Client: The surface to cover is a cluster of tyrosines on neighbouring loops, flanked by a helix rich in charged residues. It belongs to low molecular weight phosphotyrosine protein phosphatase, an enzyme that removes phosphate from tyrosines in other proteins.
Target sequence: MAAGEVKSVLFVCLGNICRSPIAEAVFRKLVTDEKVENKWRIDSAATSTYEIGNPPDYRGQTCMKKHGITMNHIARQVTKDDFQTFDYILCMDESNLRDLKRKSNQVKDCKAKIELLGAYDPQKQLIIEDPYYGNEKDFETVYEQCVRCCKAFLEKPH
Starting binder, a 63-residue minibinder: MSLRELLIKDARRFLAQARRQGDRYMIAMLSRYLRMLESGKATPREIEEIKEAMKVARRLLYQ

Folding the sequences together gives this model.
Amino acid sequence: MAAGEVKSVLFVCLGNICRSPIAEAVFRKLVTDEKVENKWRIDSAATSTYEIGNPPDYRGQTCMKKHGITMNHIARQVTKDDFQTFDYILCMDESNLRDLKRKSNQVKDCKAKIELLGAYDPQKQLIIEDPYYGNEKDFETVYEQCVRCCKAFLEKPH
Amino acid sequence: MSLRELLIKDARRFLAQARRQGDRYMIAMLSRYLRMLESGKATPREIEEIKEAMKVARRLLYQ
Repeated sequence: MAAGEVKSVLFVCLGNICRSPIAEAVFRKLVTDEKVENKWRIDSAATSTYEIGNPPDYRGQTCMKKHGITMNHIARQVTKDDFQTFDYILCMDESNLRDLKRKSNQVKDCKAKIELLGAYDPQKQLIIEDPYYGNEKDFETVYEQCVRCCKAFLEKPH
Repeated sequence: MSLRELLIKDARRFLAQARRQGDRYMIAMLSRYLRMLESGKATPREIEEIKEAMKVARRLLYQ
């Protein structure tokens, strides 16, 4: 029973259209390839309300399609319930982290470990920069960072 | 869509939101940046300044 416990991870960025959907899709593919998808609850969300209801950015969808990964997500904002039910909340940059910690302080019984996803990067690229005002190469960099970080995260004991 | 066009789109949306919130500082700042963008004469350094300001505005206006 305890060995079969489901773990949960929520990937978070500012808008939930560029970075966190990529991280979510990458992690979902990794756990599916390892045949442990039923041991994980996986989602993504935003700190802000700006993009609620929108699918992932077309440029990110194009990037992921080249890597054989489909994204199926609609942007939503983090909720109080997220802090109470997810084991891990993994975000992309310092402003995400600051906003998440502020929001978590308003929640009774926060369960989640709130960390930078980039803290898991073996190449020590701590910050996953927002590609929104960038180009195709910026989205590719996000993808590469997410692959390294998600692999390292999955390999750790949970 | 070009970077300038995207920044103009965002600045217009953020300005409308700042007006709904009555945030006078944000209104003044966004109005100035929108004029700079629409002039077509913003330098690369000014564009970088505006990009950073838009990131901050999105965080603050859409909490």
What meets what?

Consultant: On the target, Y50, Y132 and Y133 form the aromatic patch, with L14 and D130 close by. The neighbouring helix offers S95, R98, D99, R102 and K103. The binder answers with helix 1, helix 3 and the loop at its C-terminal end. Every structure and every verdict on binding here is computed, not measured, so whether any design really binds is unknown. Each round is judged against the template, the best design so far.

Client: Begin with that end loop. Y62F removes only a hydroxyl.

Consultant: Computed binding stays level with Y62F, and the template is unchanged. Y62 lies against the target's T49 and Y50, while its backbone hydrogen-bonds to T49. F62 keeps the backbone bonds and the contact with Y50. The ring probably matters more here than the hydroxyl.

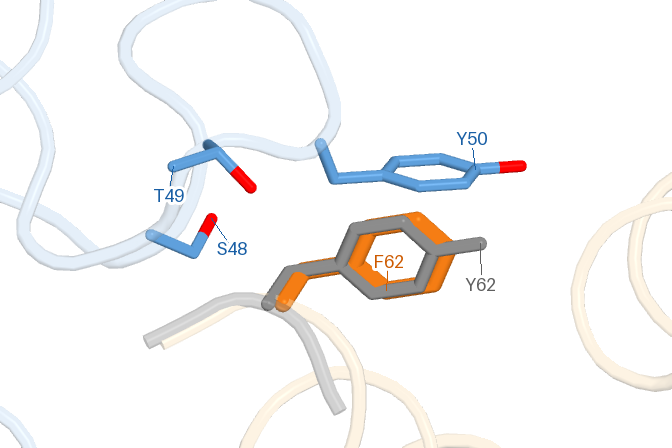
Close-up of Y62F near target residues S48, T49 and Y50, with the old side chain in gray, the new one in orange and the target in blue. Throughout, dashed lines are the polar contacts of just the one model drawn; the discussion ignores those that don't recur across predictions.

Client: Next is helix 1, where L6G strips a side chain down to hydrogen.

Consultant: L6G sends computed binding down, so L6 stays. That leucine rests against Y132 and Y133 of the target, and glycine keeps no lasting contact with either. Binder residue K55 also comes away from Y133. The likely reason is plain: glycine has no greasy side chain to offer the two rings.

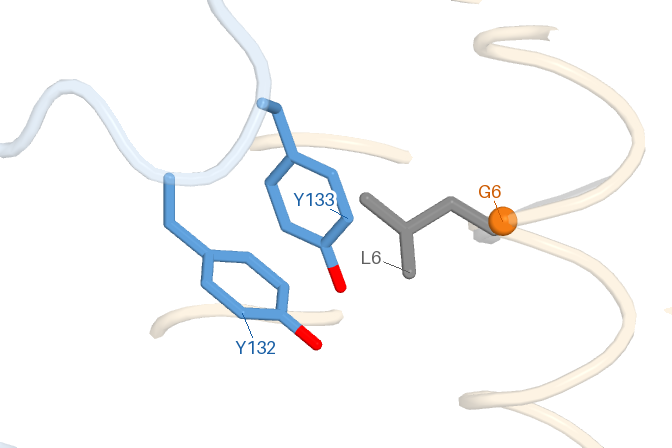
Close-up of L6G near target residues Y132 and Y133.

Client: On helix 3, R58I trades a long, charged side chain for a shorter, greasy one.

Consultant: Computed binding goes up with R58I, and I58 joins the template. R58 touches the target's L14 and Y50 and forms a salt bridge with D130. I58 gives up the salt bridge but still covers L14 and Y50. Elsewhere, D10 loses a hydrogen bond to Y132. A greasy side chain probably suits L14 and the ring of Y50 better than a charged one, even at the price of that salt bridge.

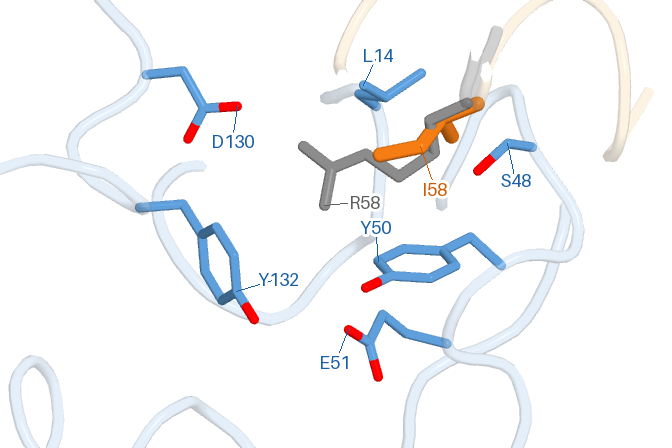
Close-up of R58I near target residues L14, S48, Y50, E51, D130 and Y132.

Client: The following round makes two substitutions at once, F14M/I58N. One is on each helix.

Consultant: Computed binding goes far down with F14M/I58N, and the template stands. Before the change, F14 lies against Y50, and I58 against L14 and Y50. Afterwards the model cannot place the binder with confidence, so there are no new contacts to compare. Polar asparagine in a greasy spot is a plausible cause, but the round doesn't separate it from the methionine.

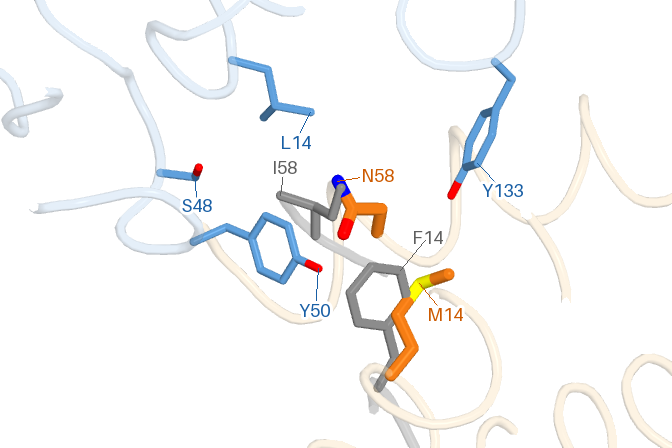
Close-up of F14M/I58N near target residues L14, S48, Y50 and Y133.

Client: Then F14 changes alone. F14Y keeps the ring and adds a hydroxyl.

Consultant: F14Y leaves computed binding where it was, and F14 is retained. Both side chains rest against the target's Y50. The two are nearly the same size and both aromatic, which probably explains the tie.

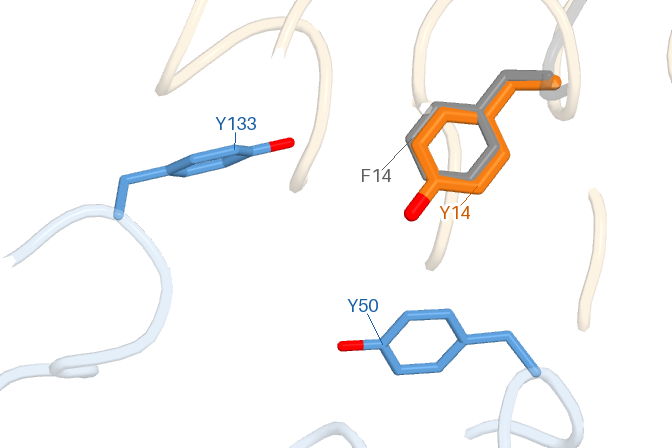
Close-up of F14Y near target residues Y50 and Y133.

Client: M54K puts a positive charge on helix 3.

Consultant: Computed binding drops a long way with M54K, so the template keeps M54. The methionine sits against Y133, and the lysine still touches that ring, though D10 loses its own contact there. Placing a charge where an uncharged side chain sat may be costly, but the listed contacts alone don't account for so large a fall.

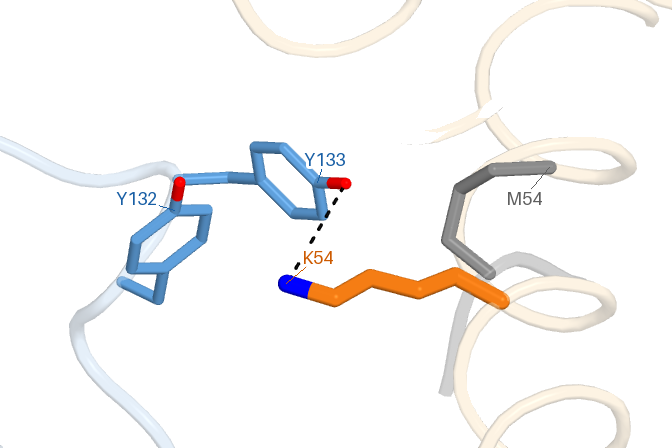
Close-up of M54K near target residues Y132 and Y133.

Client: Another pair follows, R13L/Q63D. It removes a positive charge from helix 1 and adds a negative one to the last residue.

Consultant: With R13L/Q63D, computed binding goes up, and both substitutions enter the template. R13 lies against Y50, and its side chain hydrogen-bonds to that residue's backbone; L13 keeps only the contact with the ring. At the chain's end, the backbone of Q63 bonds to Q77. D63 keeps that bond, adds one to K103 and forms salt bridges with R102 and K103. Opposite charges attract, so D63 looks well matched, but this round cannot say which substitution brings the gain.

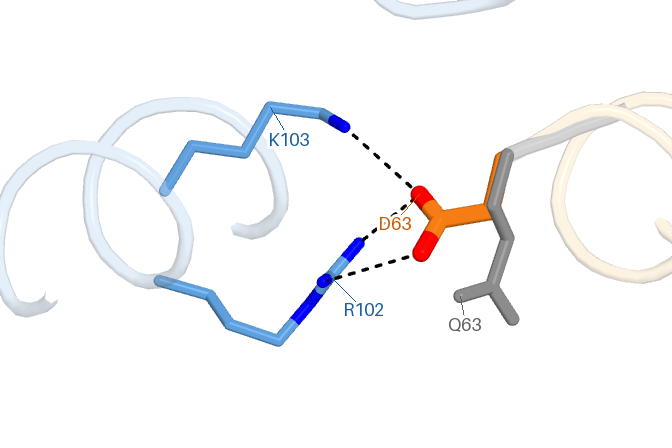
Close-up of Q63D near target residues R102 and K103.

Client: I58R/D63Q restores the starting residues at two positions, while L13 stays.

Consultant: Computed binding goes down with I58R/D63Q, and neither is kept. R58 reaches L14, Y50 and Y132 on the target and hydrogen-bonds to Y133, so it makes more contacts than I58. Q63 keeps the backbone bonds to Q77 and K103 but loses the salt bridges, and L13 leaves Y50. A charged side chain may again suit the greasy spot at 58 poorly, though the blame could be shared.

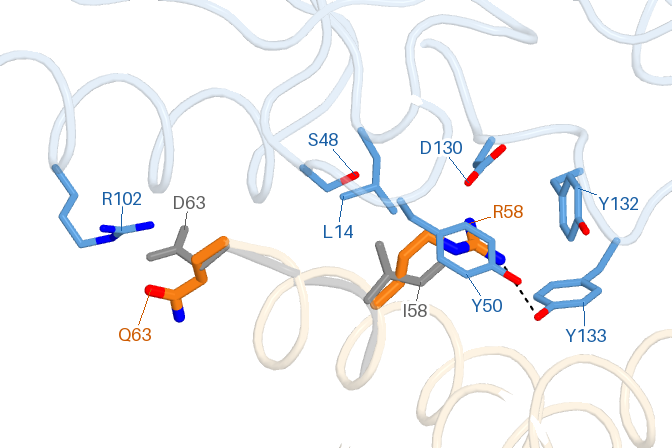
Close-up of I58R/D63Q near target residues L14, S48, Y50, R102, D130, Y132 and Y133.

Client: What about L3F/K55R? Here a leucine becomes aromatic and a lysine becomes arginine.

Consultant: L3F/K55R makes no real difference to computed binding, and the template carries on as it was. L3 rests against Y133, whereas F3 only grazes it. K55 touches D130; R55 touches both L14 and D130 and adds a salt bridge with D130. D10 also gains a hydrogen bond to Y50, and the side chain of K51 gains one to the backbone of Y133. Losses and gains may simply cancel.

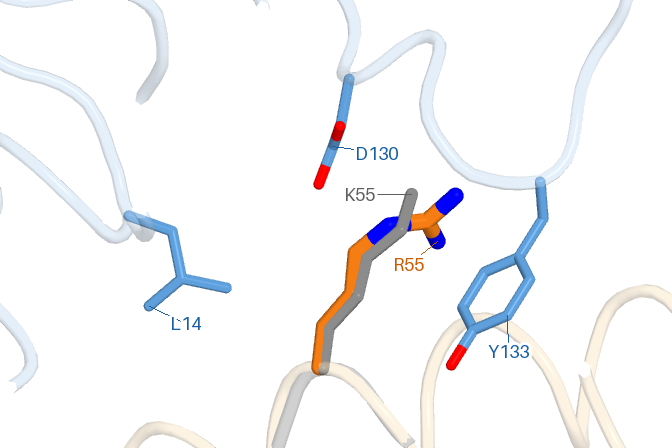
Close-up of K55R near target residues L14, D130 and Y133.

Client: Back to the end loop, with Y62A.

Consultant: Y62A takes computed binding far down, and Y62 remains. The tyrosine's contact with Y50 and its backbone bonds to T49 all vanish. A62 merely brushes L14, S48 and D99 of the target. Nearby, I58 loses Y50 and D63 loses its backbone bond to Q77, although D10 gains contact with Y132. Alanine is probably too small to replace the ring.

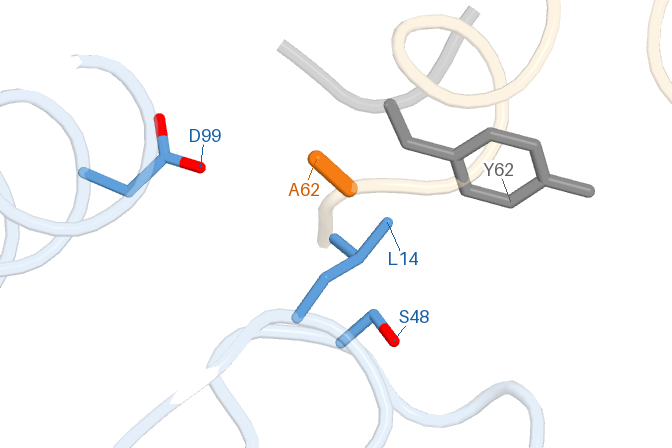
Close-up of Y62A near target residues L14, S48 and D99, with the old binder laid onto the new pose.

Client: And L6M, one greasy side chain for another?

Consultant: No shift in computed binding comes from L6M, so L6 stays in the template. Leucine and methionine both lie against the target's Y132 and Y133. They are similar in size and both uncharged, which likely makes them interchangeable here.

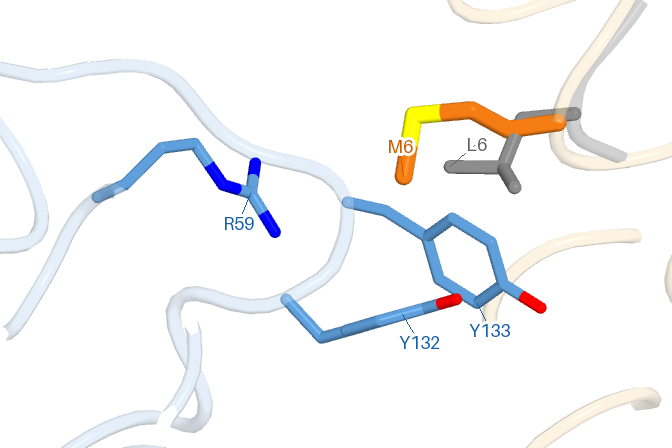
Close-up of L6M near target residues Y132 and Y133, with R59 also drawn.

Client: L13N goes from greasy to polar on helix 1.

Consultant: L13N holds computed binding steady, and L13 is kept. The leucine rests against Y50, while the asparagine forms a hydrogen bond to that same residue. K55 loses its contact with D130. One kind of contact probably makes up for the other, since a tyrosine offers both a ring and a hydroxyl.

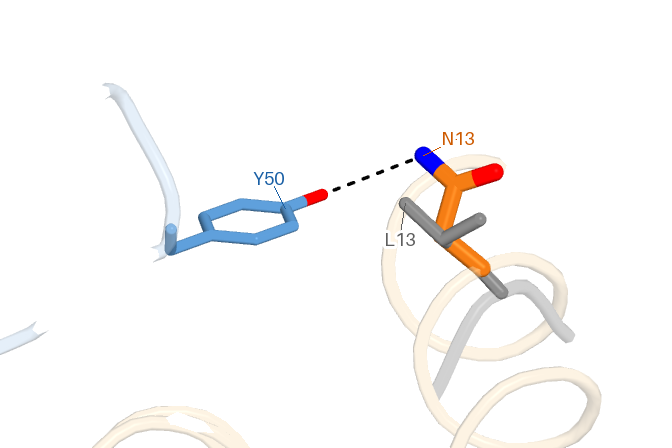
Close-up of L13N near target residue Y50.

Client: The next pair is L3Q/D63Y, with one substitution near each end of the chain.

Consultant: Computed binding falls with L3Q/D63Y, and the template is unaltered. L3 lies against Y133; the side chain of Q3 hydrogen-bonds to that residue's backbone instead. D63 loses its backbone bonds to Q77 and K103 and its salt bridges with R102 and K103, and Y63 only skims T47, Q77 and K103. Tyrosine's bulk may fit poorly at the chain's end, but with two substitutions the cause stays open.

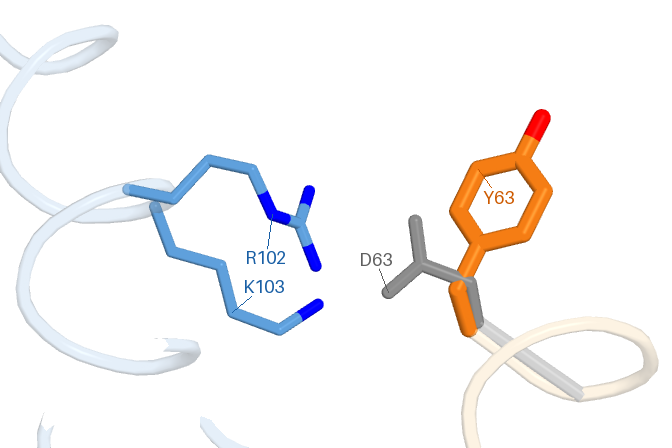
Close-up of D63Y near target residues R102 and K103.

Client: Position 14 comes up again. F14V swaps the ring for a small, branched side chain.

Consultant: F14V moves computed binding up, and V14 becomes part of the template. Both side chains rest against the target's Y50. Around them, D10 gains hydrogen bonds to Y50 and Y132, while D63 loses its backbone bonds to Q77 and K103, and K55 moves off D130. The smaller valine may fit better beside Y50, but the mixed changes in contacts don't settle the matter.

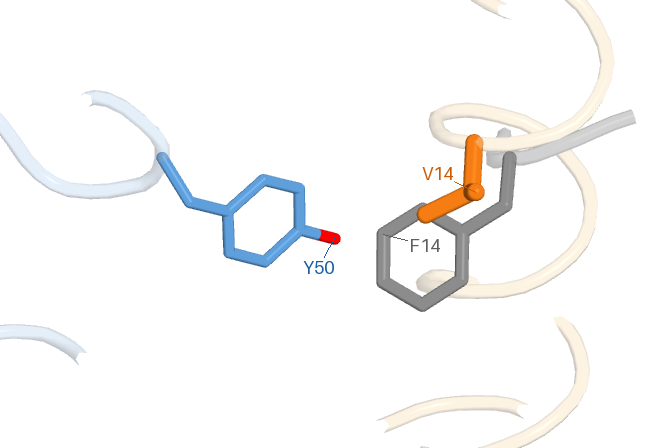
Close-up of F14V near target residue Y50.

Client: Y62Q keeps some length at position 62 but replaces the ring with a polar group.

Consultant: Y62Q pushes computed binding far down, so Y62 stays. The tyrosine covers Y50 and holds T49 through its backbone. With Q62 the model finds no placement it trusts, which leaves no contacts to weigh. Glutamine has length but no ring, and the missing aromatic group is the likeliest cause.

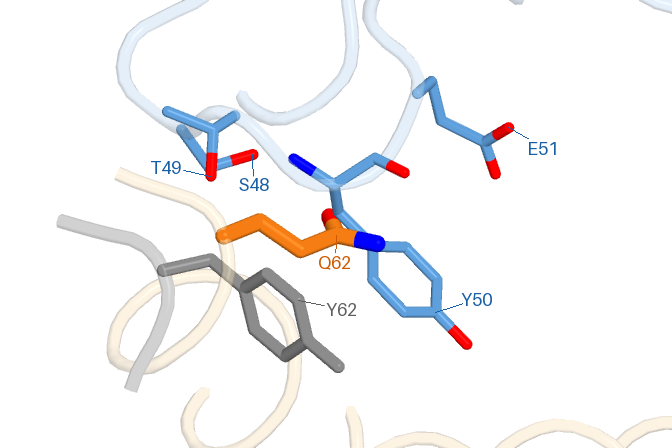
Close-up of Y62Q near target residues S48, T49, Y50 and E51, with the variant laid onto the earlier design's pose.

Client: Now D63Q by itself, on the template that carries V14.

Consultant: Computed binding is essentially unchanged by D63Q, and D63 remains. The aspartate forms salt bridges with R102 and K103. Q63 loses them and lightly touches T47, T49, Q77, R102 and K103. The charge pairing looks sensible, yet it probably adds little to the prediction in this template.

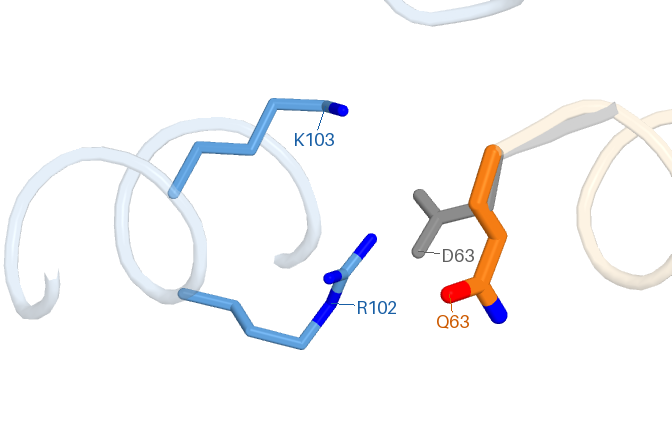
Close-up of D63Q near target residues R102 and K103.

Client: D10L/R59D removes one negative charge and turns a positive one negative.

Consultant: Computed binding goes far down with D10L/R59D, and the template is retained. D10 hydrogen-bonds to Y50, Y132 and Y133, and L10 holds none of them. R59 forms a salt bridge with D99, despite sitting near the like-charged R98. In the variant the binder shifts to another pose, where D59 pairs with K65 of the target instead. Putting a negative charge near D99 would probably repel, but the two substitutions can't be judged apart.

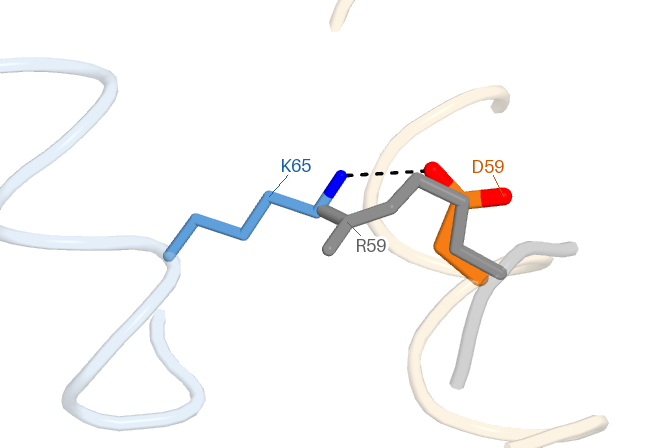
Close-up of R59D near target residue K65, with the old binder laid onto the new pose.

Client: Where does that leave the design?

Consultant: The best design is the template from the F14V round. It differs from the start by R13L, F14V, R58I and Q63D, and its computed binding is far above the starting design's.
Final binder: MSLRELLIKDARLVLAQARRQGDRYMIAMLSRYLRMLESGKATPREIEEIKEAMKVAIRLLYD

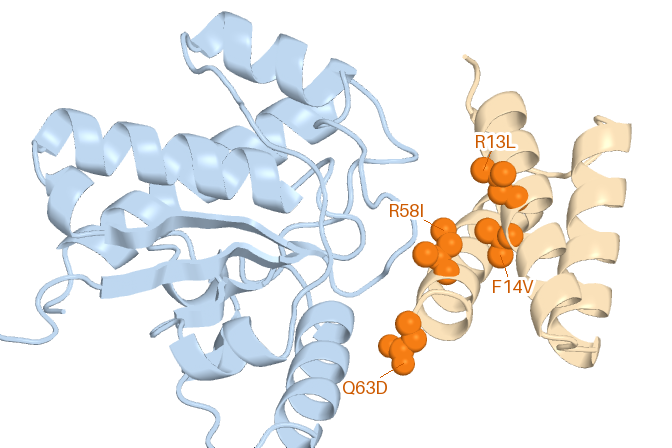
The whole final complex, with the target in pale blue, the binder in pale orange and the side chains that differ from the start as orange spheres.

Client: So what does this target want from a binder?

Consultant: The predictions favor greasy side chains over the tyrosine patch. Position 6 wants leucine or methionine against Y132 and Y133, not glycine. Position 54 favors methionine over lysine beside Y133. At 58, isoleucine over L14 and Y50 is preferred to arginine; asparagine fares badly there, but only alongside F14M.

Position 62 needs an aromatic ring: tyrosine and phenylalanine do equally well, while alanine and glutamine do far worse. At 14, valine is favored over phenylalanine or tyrosine against Y50. Position 13 is more forgiving, since leucine and asparagine tie.

Charge seems to belong at the edges of the patch. D10 bonds to the tyrosines and R59 pairs with D99, so keeping both is prudent, though they are only tested together. At 63, aspartate suits R102 and K103 on paper, yet glutamine alone matches it. Tyrosine there is doubtful, because it is tried only with L3Q. What to avoid, then, is a charge at 54 or 58, the loss of the ring at 62, and a bare backbone at 6.